# Minibinder mutations against an HTH asnC-type domain-containing protein

The target is a bacterial HTH asnC-type domain-containing protein.

Target sequence: MLDDIDRHILSLLQENARLSIVDLASQVGLSATPCARRVKLLEERGVIRRHVSLLDATQVGLPVSVFISVTLERQTESTLRCFEEAVSSYPEVMECYLMTGTLDYMLRIVVPDLEAYQHFLLDRLTQIPGVANIQSSFALKQVQYKTALPLMGGASDEH

Starting binder: SDEYDAKEYVISGKIENPDMYLDLLKLVYGAALASPLVKLPVASLRIIGGEAYFEIVAVVRSQRKWEKLRRKAEAIVRRYEQQ

Predicted complex (target, then binder):
């Protein structure tokens, strides 16, 4: 169970994971040693899964983001597993979700241009056995993207 | 989006020439980037009997831009039909 200090630590680290233990401790009202112990426990428990850098996709040459909905001919365990295994090998695929409703999967891919998108579509995705329908929606503007989960106030306070 | 003043531009067919399909996508996508009055809501592909069929749909909130898009798309199709 997360207490208020753990929630504060997590909130600060989600905004800046490069905070020193000294600075983090100061902001949450602890000395460095007990703060470091709390962080270590959060990592050991898997509450903090890993640390990564977030990149600007446009500046690294991947400005085109496409949301792709896929329908398979049949929804059997083997066809689902085959699709998931194939997709997991494609570096263009940032996200892949098994969906409720009439669609089977929703993907988000990033590519440098439409030629790369077409290569992904025609030479990879359509070659996966069982793919029946592919629908692509091109992201024209990323209005917002957040990684920080809302830990303070919100839904849990509305019971 | 089915707002008033909006008109759909639709082009569809069988993919027999992937380069033509790419040129059509570039046309519609480029128009959508250049103007908020052109929106590319869907580019879909259906696989039937090993054959691929495409559909590109754009919602265009300008009749002038819709007609310009149509003329350019038809010119692309004619170019590939004459090869």
């Amino acid at each position: 169970m997360l207490d208020d200090i753990d929630r504060h630590i997590l909130s600060l680290l989600q905004e800046n994971a490069r905070l020193s233990i000294v600075d983090l401790a100061s902001q949450v009202g602890l000395s460095a040693t007990p703060c470091a112990r709390r962080v270590k426990l959060l990592e050991e428990r898997g509450v903090i899964r890993r640390h990564v850098s977030l990149l600007d996709a446009t500046q690294v040459g991947l400005p085109v983001s496409v949301f792709i909905s896929v329908t398979l001919e049949r929804q059997t365990e083997s066809t689902l597993r085959c699709f998931e295994e194939a997709v997991s090998s494609y570096p263009e695929v940032m996200e892949c979700y098994l969906m409720t409703g009439t669609l089977d999967y929703m993907l988000r891919i990033v590519v440098p241009d439409l030629e790369a998108y077409q290569h992904f579509l025609l030479d990879r995705l359509t070659q996966i056995p069982g793919v029946a329908n592919i629908q692509s929606s091109f992201a024209l503007k990323q209005v917002q993207y957040k990684t920080a989960l809302p830990l303070m106030g919100g839904a849990s306070d509305e019971h | 989006s089915d707002e008033y003043d909006a008109k759909e531009y639709v082009i569809s067919g069988k993919i027999e020439n992937p380069d033509m399909y790419l040129d059509l996508l570039k046309l519609v996508y480029g128009a959508a980037l250049a103007s908020p009055l052109v929106k590319l809501p869907v580019a879909s592909l259906r696989i039937i009997g090993g054959e691929a069929y495409f559909e590109i749909v754009a919602v265009v909130r300008s009749q002038r831009k819709w007609e310009k898009l149509r003329r350019k798309a038809e010119a692309i199709v004619r170019r590939y039909e004459q090869q």

All structures and binding changes here come from a model's predictions for each variant, not from measurements.

## Pro18 and strand 2

The first candidate combines Pro18→Val and Ile47→Val. Pro18, in binder helix 1, makes a backbone hydrogen bond to the target's Gln118. Ile47, in strand 2, packs on the target's Thr126 and pairs backbones with its Ala132. The mutations severely compromise predicted affinity, and no reliable pose emerges. Losing proline's rigidity or shortening Ile47 could be responsible. The starting binder remains the baseline.

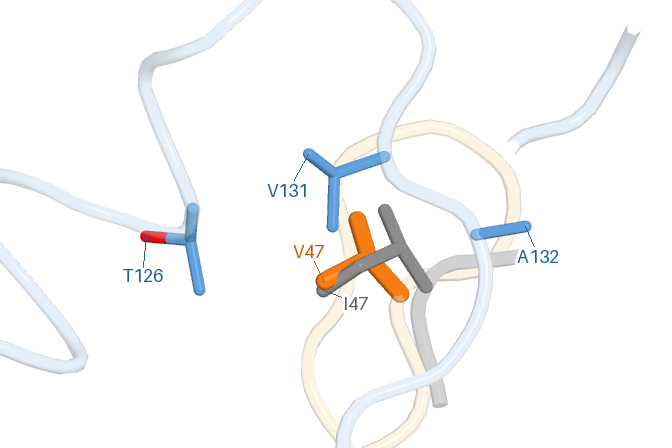
Ile47→Val near the target's Thr126, Val131 and Ala132, with the old side chain gray, the new one orange and target residues blue. Dashes in these pictures mark polar contacts in a single prediction; the text counts only contacts that most of the models share.

Next, the binder is changed by Val42→Lys and Leu45→Val, both in strand 2. Val42 rests on the target's Gln135, while Leu45 packs on its Leu121 and hydrogen-bonds to its Ile134 backbone. Predicted binding shows little net change, so the baseline stays. Lys42 only grazes the target, but Val45 keeps leucine's contacts, suggesting that a smaller hydrophobe can serve here.

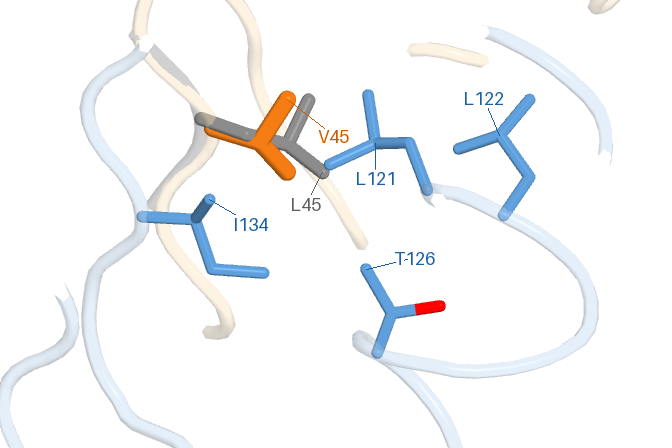
Leu45→Val beside the target's Leu121, Leu122, Thr126 and Ile134.

Val42→Asp and Leu45→Arg put charges at those same sites, facing the target's Gln135 and Leu121. This binder roughly matches the baseline in the model and is not kept. Asp42 brushes the target's Gln135, while Arg45 shifts to its Thr126 and retains the bond to its Ile134. That bond needs no particular side chain, which may explain the tolerance.

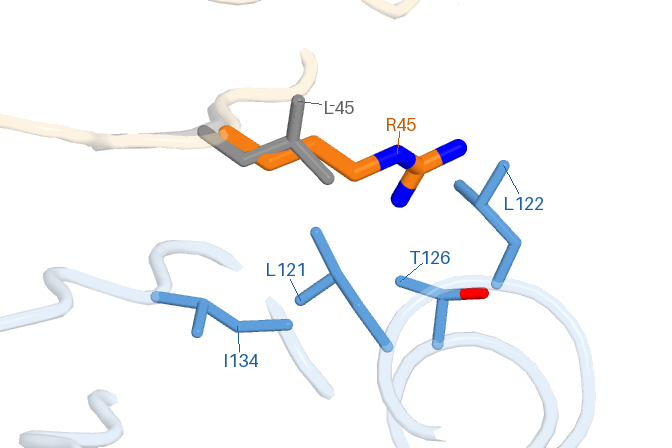
Leu45→Arg with the target's Leu121, Leu122, Thr126 and Ile134.

## The face of helix 1

Leu25→Tyr and Tyr29→Val alter neighboring turns of helix 1. Both original residues pack on the target's Leu114 and Phe138, with Leu25 also reaching its Tyr117 and Tyr29 its Leu140. Predicted affinity is far lower than the baseline's, and the model cannot place the binder with confidence. Tyrosine may crowd position 25, while valine probably leaves a gap at 29.

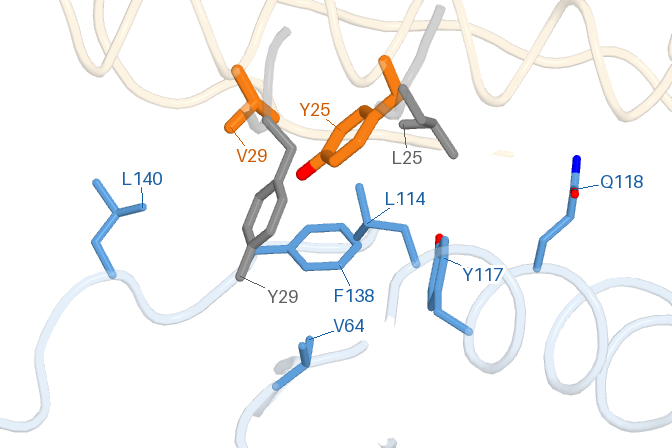
Leu25→Tyr and Tyr29→Val facing the target's Leu114, Tyr117, Phe138 and Leu140.

Tyr29→Lys comes with Leu40→Phe, which replaces a strand 2 residue that also leans on the target's Phe138. The pair is predicted to destabilize the complex and is dropped. No dependable pose remains, but a charge on this hydrophobic patch and extra bulk at 40 are both plausible causes.

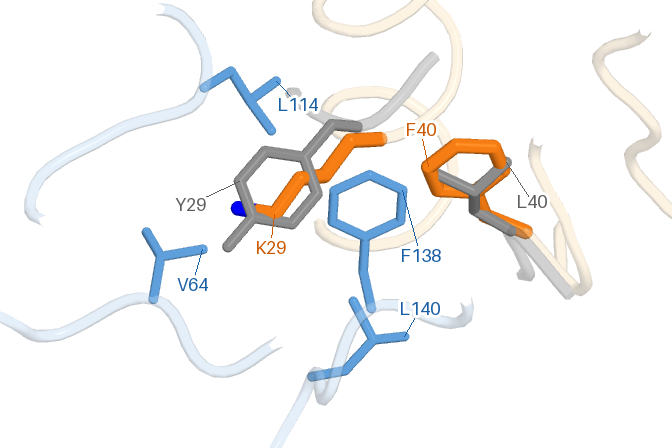
Tyr29→Lys and Leu40→Phe around the target's Val64, Leu114, Phe138 and Leu140.

## Positions away from the contact surface

Leu24→Ile changes a helix 1 residue with no steady target contact. The mutation boosts predicted affinity and becomes the baseline. Ile24 stays off the target too, but binder Lys26 gains a salt bridge to the target's Glu115, and binder Leu45 reaches its Thr126. The effect looks indirect, perhaps a shift in how the helix sits.

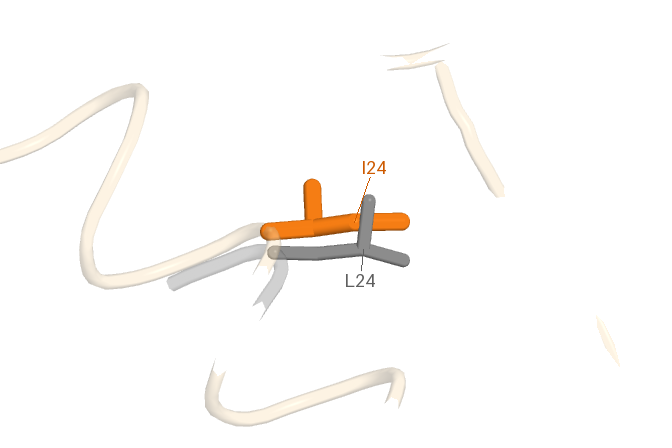
Leu24→Ile, with no target residue close enough to draw.

The binder is then changed by Arg70→Lys, at a helix 2 position that also lacks steady contact. Predicted binding is impaired, so Arg70 stays. Lys70 makes no contact either, and the salt bridge from binder Lys26 disappears. The contacts don't explain how this distant swap acts.

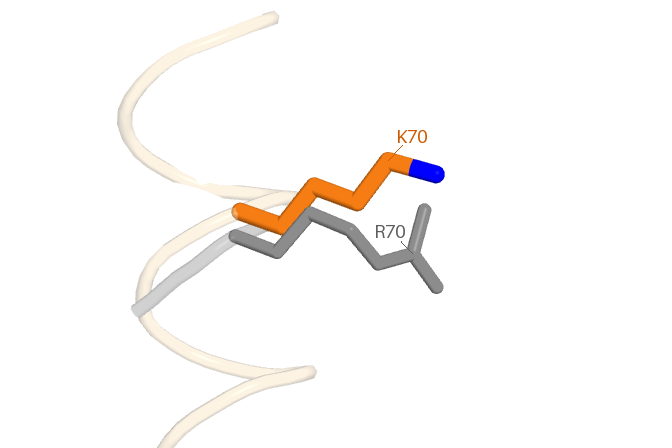
Arg70→Lys, with no target residue within drawing range.

## Along helix 1

Leu22→Gln, Leu25→Ile and Ala32→Leu arrive together. On the target, Leu22 covers Leu114, Glu115 and Gln118, Leu25 covers Tyr117 and Phe138, and Ala32 meets Leu140. This binder badly underperforms the baseline in the prediction and has no convincing pose. Added polarity at 22, different branching at 25 or bulk at 32 could each spoil the fit.

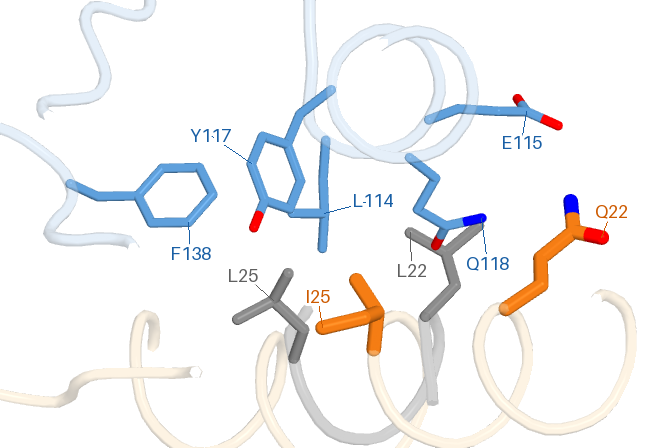
Leu22→Gln and Leu25→Ile opposite the target's Leu114, Glu115, Tyr117, Gln118 and Phe138.

Tyr29→Phe removes the hydroxyl from the ring spanning the target's Leu114, Phe138 and Leu140, while Leu33→Phe enlarges another contact with that Leu140. Predicted affinity is lower, and the baseline holds. Phe33 still meets the target's Leu140, but Phe29 keeps only its Phe138, and binder residues 21, 25 and 32 lose packing. The helix seems to seat less well, though either mutation could be the cause.

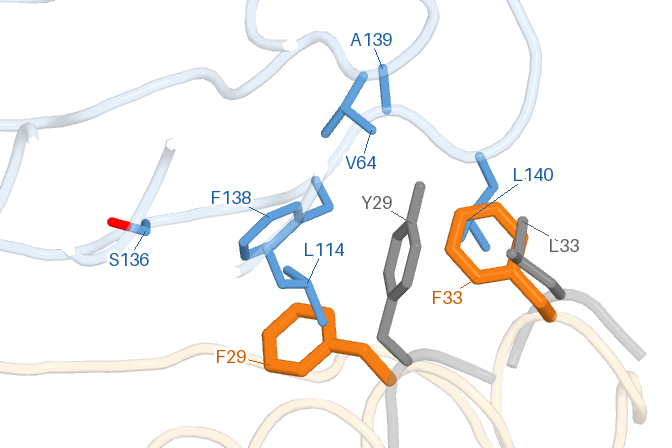
Tyr29→Phe and Leu33→Phe near the target's Leu114, Phe138 and Leu140.

## Strand 2 and the target's sheet

Val42→Lys now appears alone, removing valine's packing on the target's Gln135. It destabilizes the modelled complex and is not kept. The pose becomes uncertain, so contacts offer no explanation. Since the same mutation was tolerated alongside Leu45→Val on the starting binder, its effect apparently depends on context.

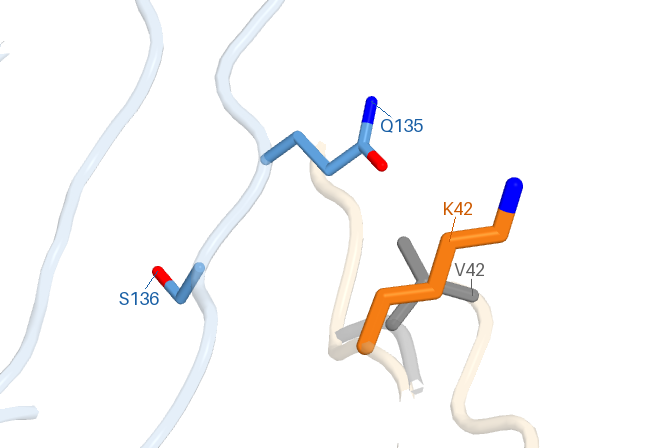
Val42→Lys beside the target's Gln135 and Ser136.

Ala43→Lys and Leu45→Pro replace residues that pair backbones with the target's Ser136 and Ile134, respectively. Leu45 also packs on its Leu121 and Thr126. The mutations sharply compromise predicted affinity, leaving no trustworthy pose. Proline lacks the amide hydrogen used in strand pairing, an obvious suspect, but lysine may also be too large for position 43.

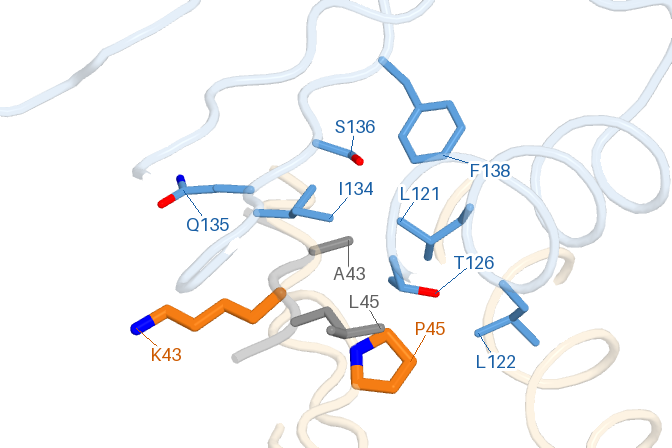
Ala43→Lys and Leu45→Pro along the target's Leu121, Ile134, Ser136 and Phe138.

The binder is next changed by Pro41→Gln and Ile47→Ala. Pro41 only skims the target's Ser136 and Ser137, whereas Ile47 packs on its Thr126 and Val131 and bonds to its Ala132. Predicted binding is enhanced, making this the baseline. Gln41 has no steady contact, and Ala47 keeps only the backbone bond. Elsewhere, binder Tyr21 gains a hydrogen bond to the target's Tyr117. Removing proline may relax the strand, although neither mutation is tested alone.

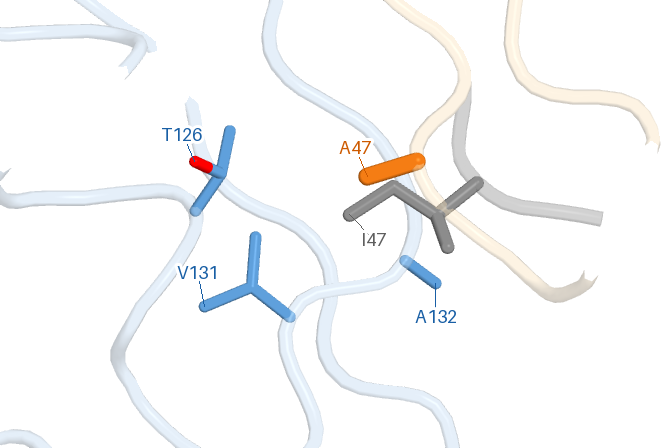
Ile47→Ala near the target's Thr126, Val131 and Ala132.

Gly13→Leu changes a strand 1 position off the interface, while Ala47→Ile reverses the truncation that left just a backbone bond to the target's Ala132. This binder is predicted to outbind the baseline and replaces it. Ile47 again packs on the target's Thr126 and Val131, and Leu13 makes no steady contact. Restored packing may help, as may a strand stiffened by losing glycine.

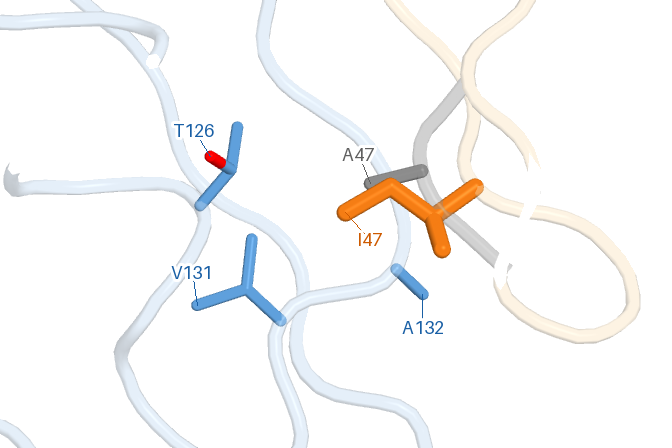
Ala47→Ile with the target's Thr126, Val131 and Ala132.

## Around the target's Phe138 and Leu140

Tyr29→Met, Ala32→Ile and Ala43→Lys are combined. Tyr29 spans the target's Leu114, Phe138 and Leu140, Ala32 grazes its Leu140, and Ala43 pairs with its Ser136. Predicted affinity falls far below the baseline's, with no well-defined pose. Methionine cannot reproduce a flat ring, and both alanine sites may be short of room.

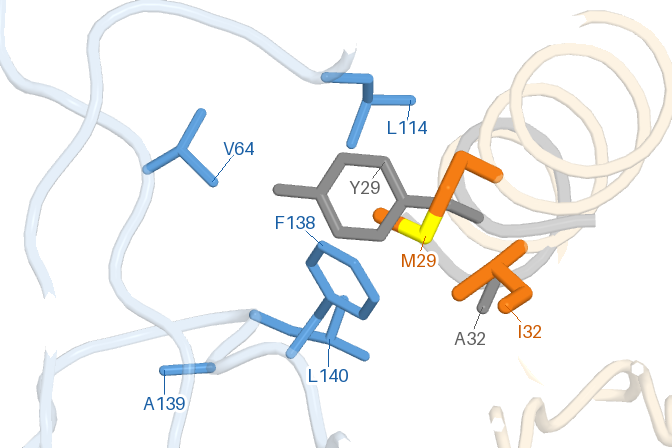
Tyr29→Met and Ala32→Ile facing the target's Leu114, Phe138 and Leu140.

Leu25→Lys replaces the contact with the target's Leu114, Tyr117 and Phe138, and Arg46→Gln changes a strand 2 residue that only brushes its Ala132 and Asn133. The pair strongly destabilizes the predicted complex and is discarded. The model finds no clear placement. Burying a charge at 25 seems the likelier problem, given how peripheral Arg46 is.

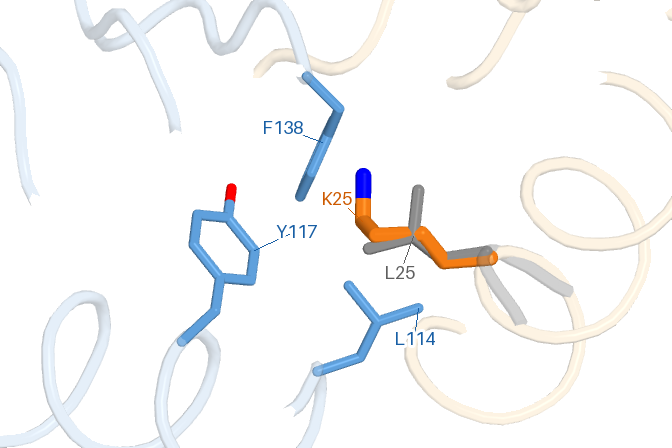
Leu25→Lys against the target's Leu114, Tyr117 and Phe138.

Leu33→Tyr and Leu40→Lys replace leucines that pack on the target's Leu140 and Phe138, respectively. The mutations heavily compromise predicted affinity, so both leucines stay. Tyr33 hardly reaches the target's Leu140, and Lys40 has no steady contact. Both sites lose hydrophobic packing, which probably accounts for the drop.

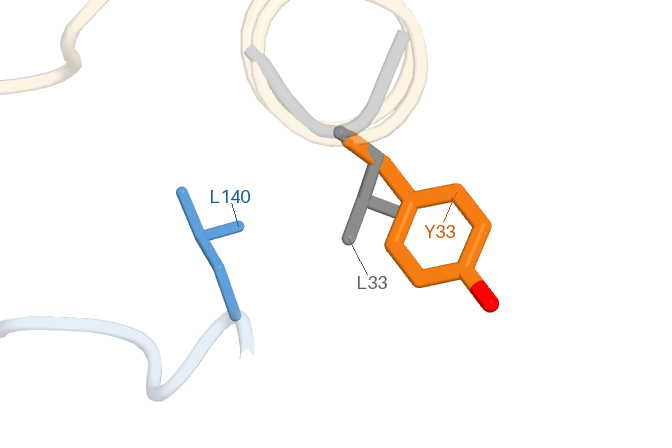
Leu33→Tyr beside the target's Leu140.

The binder is changed by Leu25→Phe, Tyr29→Lys and Arg46→Leu. Leu25 and Tyr29 share the target's Leu114 and Phe138, while Arg46 lies lightly against its Ala132 and Asn133. Predicted binding is greatly impaired, no firm pose emerges, and the baseline stands. The result fits the earlier losses with an aromatic at 25 or lysine at 29, without separating their effects.

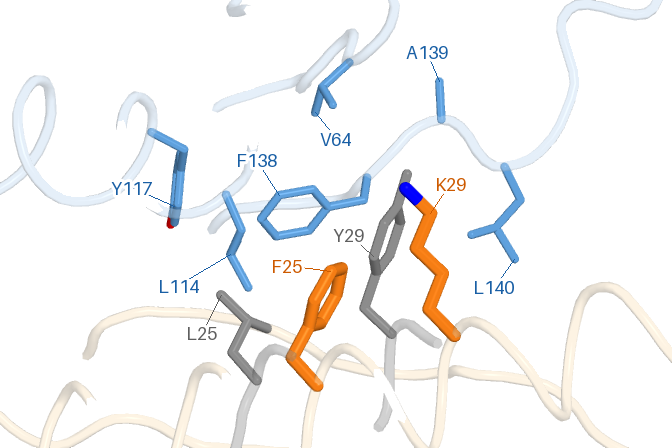
Leu25→Phe and Tyr29→Lys near the target's Leu114, Tyr117, Phe138 and Leu140.

## Strands 2 and 3

Val42→Lys and Leu45→Val return with Ala52→Leu, in strand 3. Neither Val42 nor Ala52 has steady contact in this baseline, while Leu45 packs on the target's Leu121 and Thr126 and bonds to its Ile134. This binder outbinds the baseline in the prediction and is kept. Lys42 grazes the target's Gln135. Val45 keeps the backbone bond and packs on its Leu121 and Ile134, and Leu52 takes over its Thr126. Leu52 may fill space that valine frees, but the baseline has changed since the first two mutations were tried together, so it cannot take sole credit.

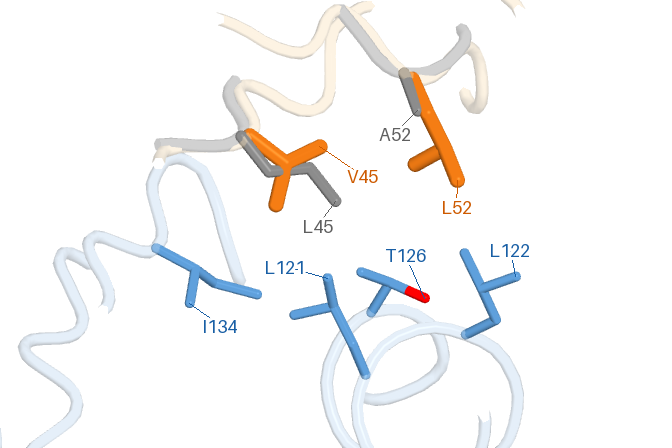
Leu45→Val and Ala52→Leu around the target's Leu121, Leu122, Thr126 and Ile134.

## What this target wants

That last candidate is the best overall, with a confidently modelled interface and far better predicted binding than the start. It carries Gly13→Leu, Leu24→Ile, Pro41→Gln, Val42→Lys, Leu45→Val and Ala52→Leu.

Final binder: SDEYDAKEYVISLKIENPDMYLDILKLVYGAALASPLVKLQKASVRIIGGELYFEIVAVVRSQRKWEKLRRKAEAIVRRYEQQ

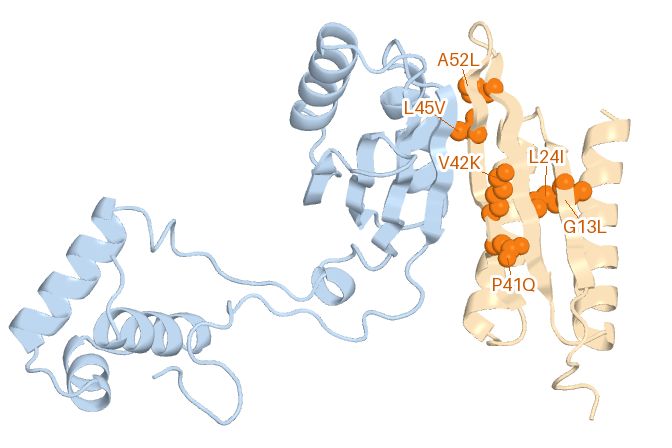
The final complex, with the target pale blue, the binder pale orange and side chains that differ from the start as orange spheres.

The predictions favor a closely fitted hydrophobic face, made of binder Leu22, Leu25, Tyr29, Leu33 and Leu40, over the target's Leu114, Tyr117, Phe138 and Leu140. Every candidate altering these positions loses ground, though always with several mutations at once. Nearby, binder Pro18 and Tyr21 hydrogen-bond to the target's Gln118 and Tyr117.

They also favor a strand in which binder positions 43, 45 and 47 pair with the target's Ser136, Ile134 and Ala132. Position 45 accepts several side chains, but the best design uses aliphatic Val45, Ile47 and Leu52, plus Phe54, to cover the target's Leu121, Leu122, Thr126, Val131 and Ile134.

On this evidence, keep the alanines at 32 and 43, and avoid lysine at 25, 29 or 40, aromatics at 25 or 33, and proline at 45.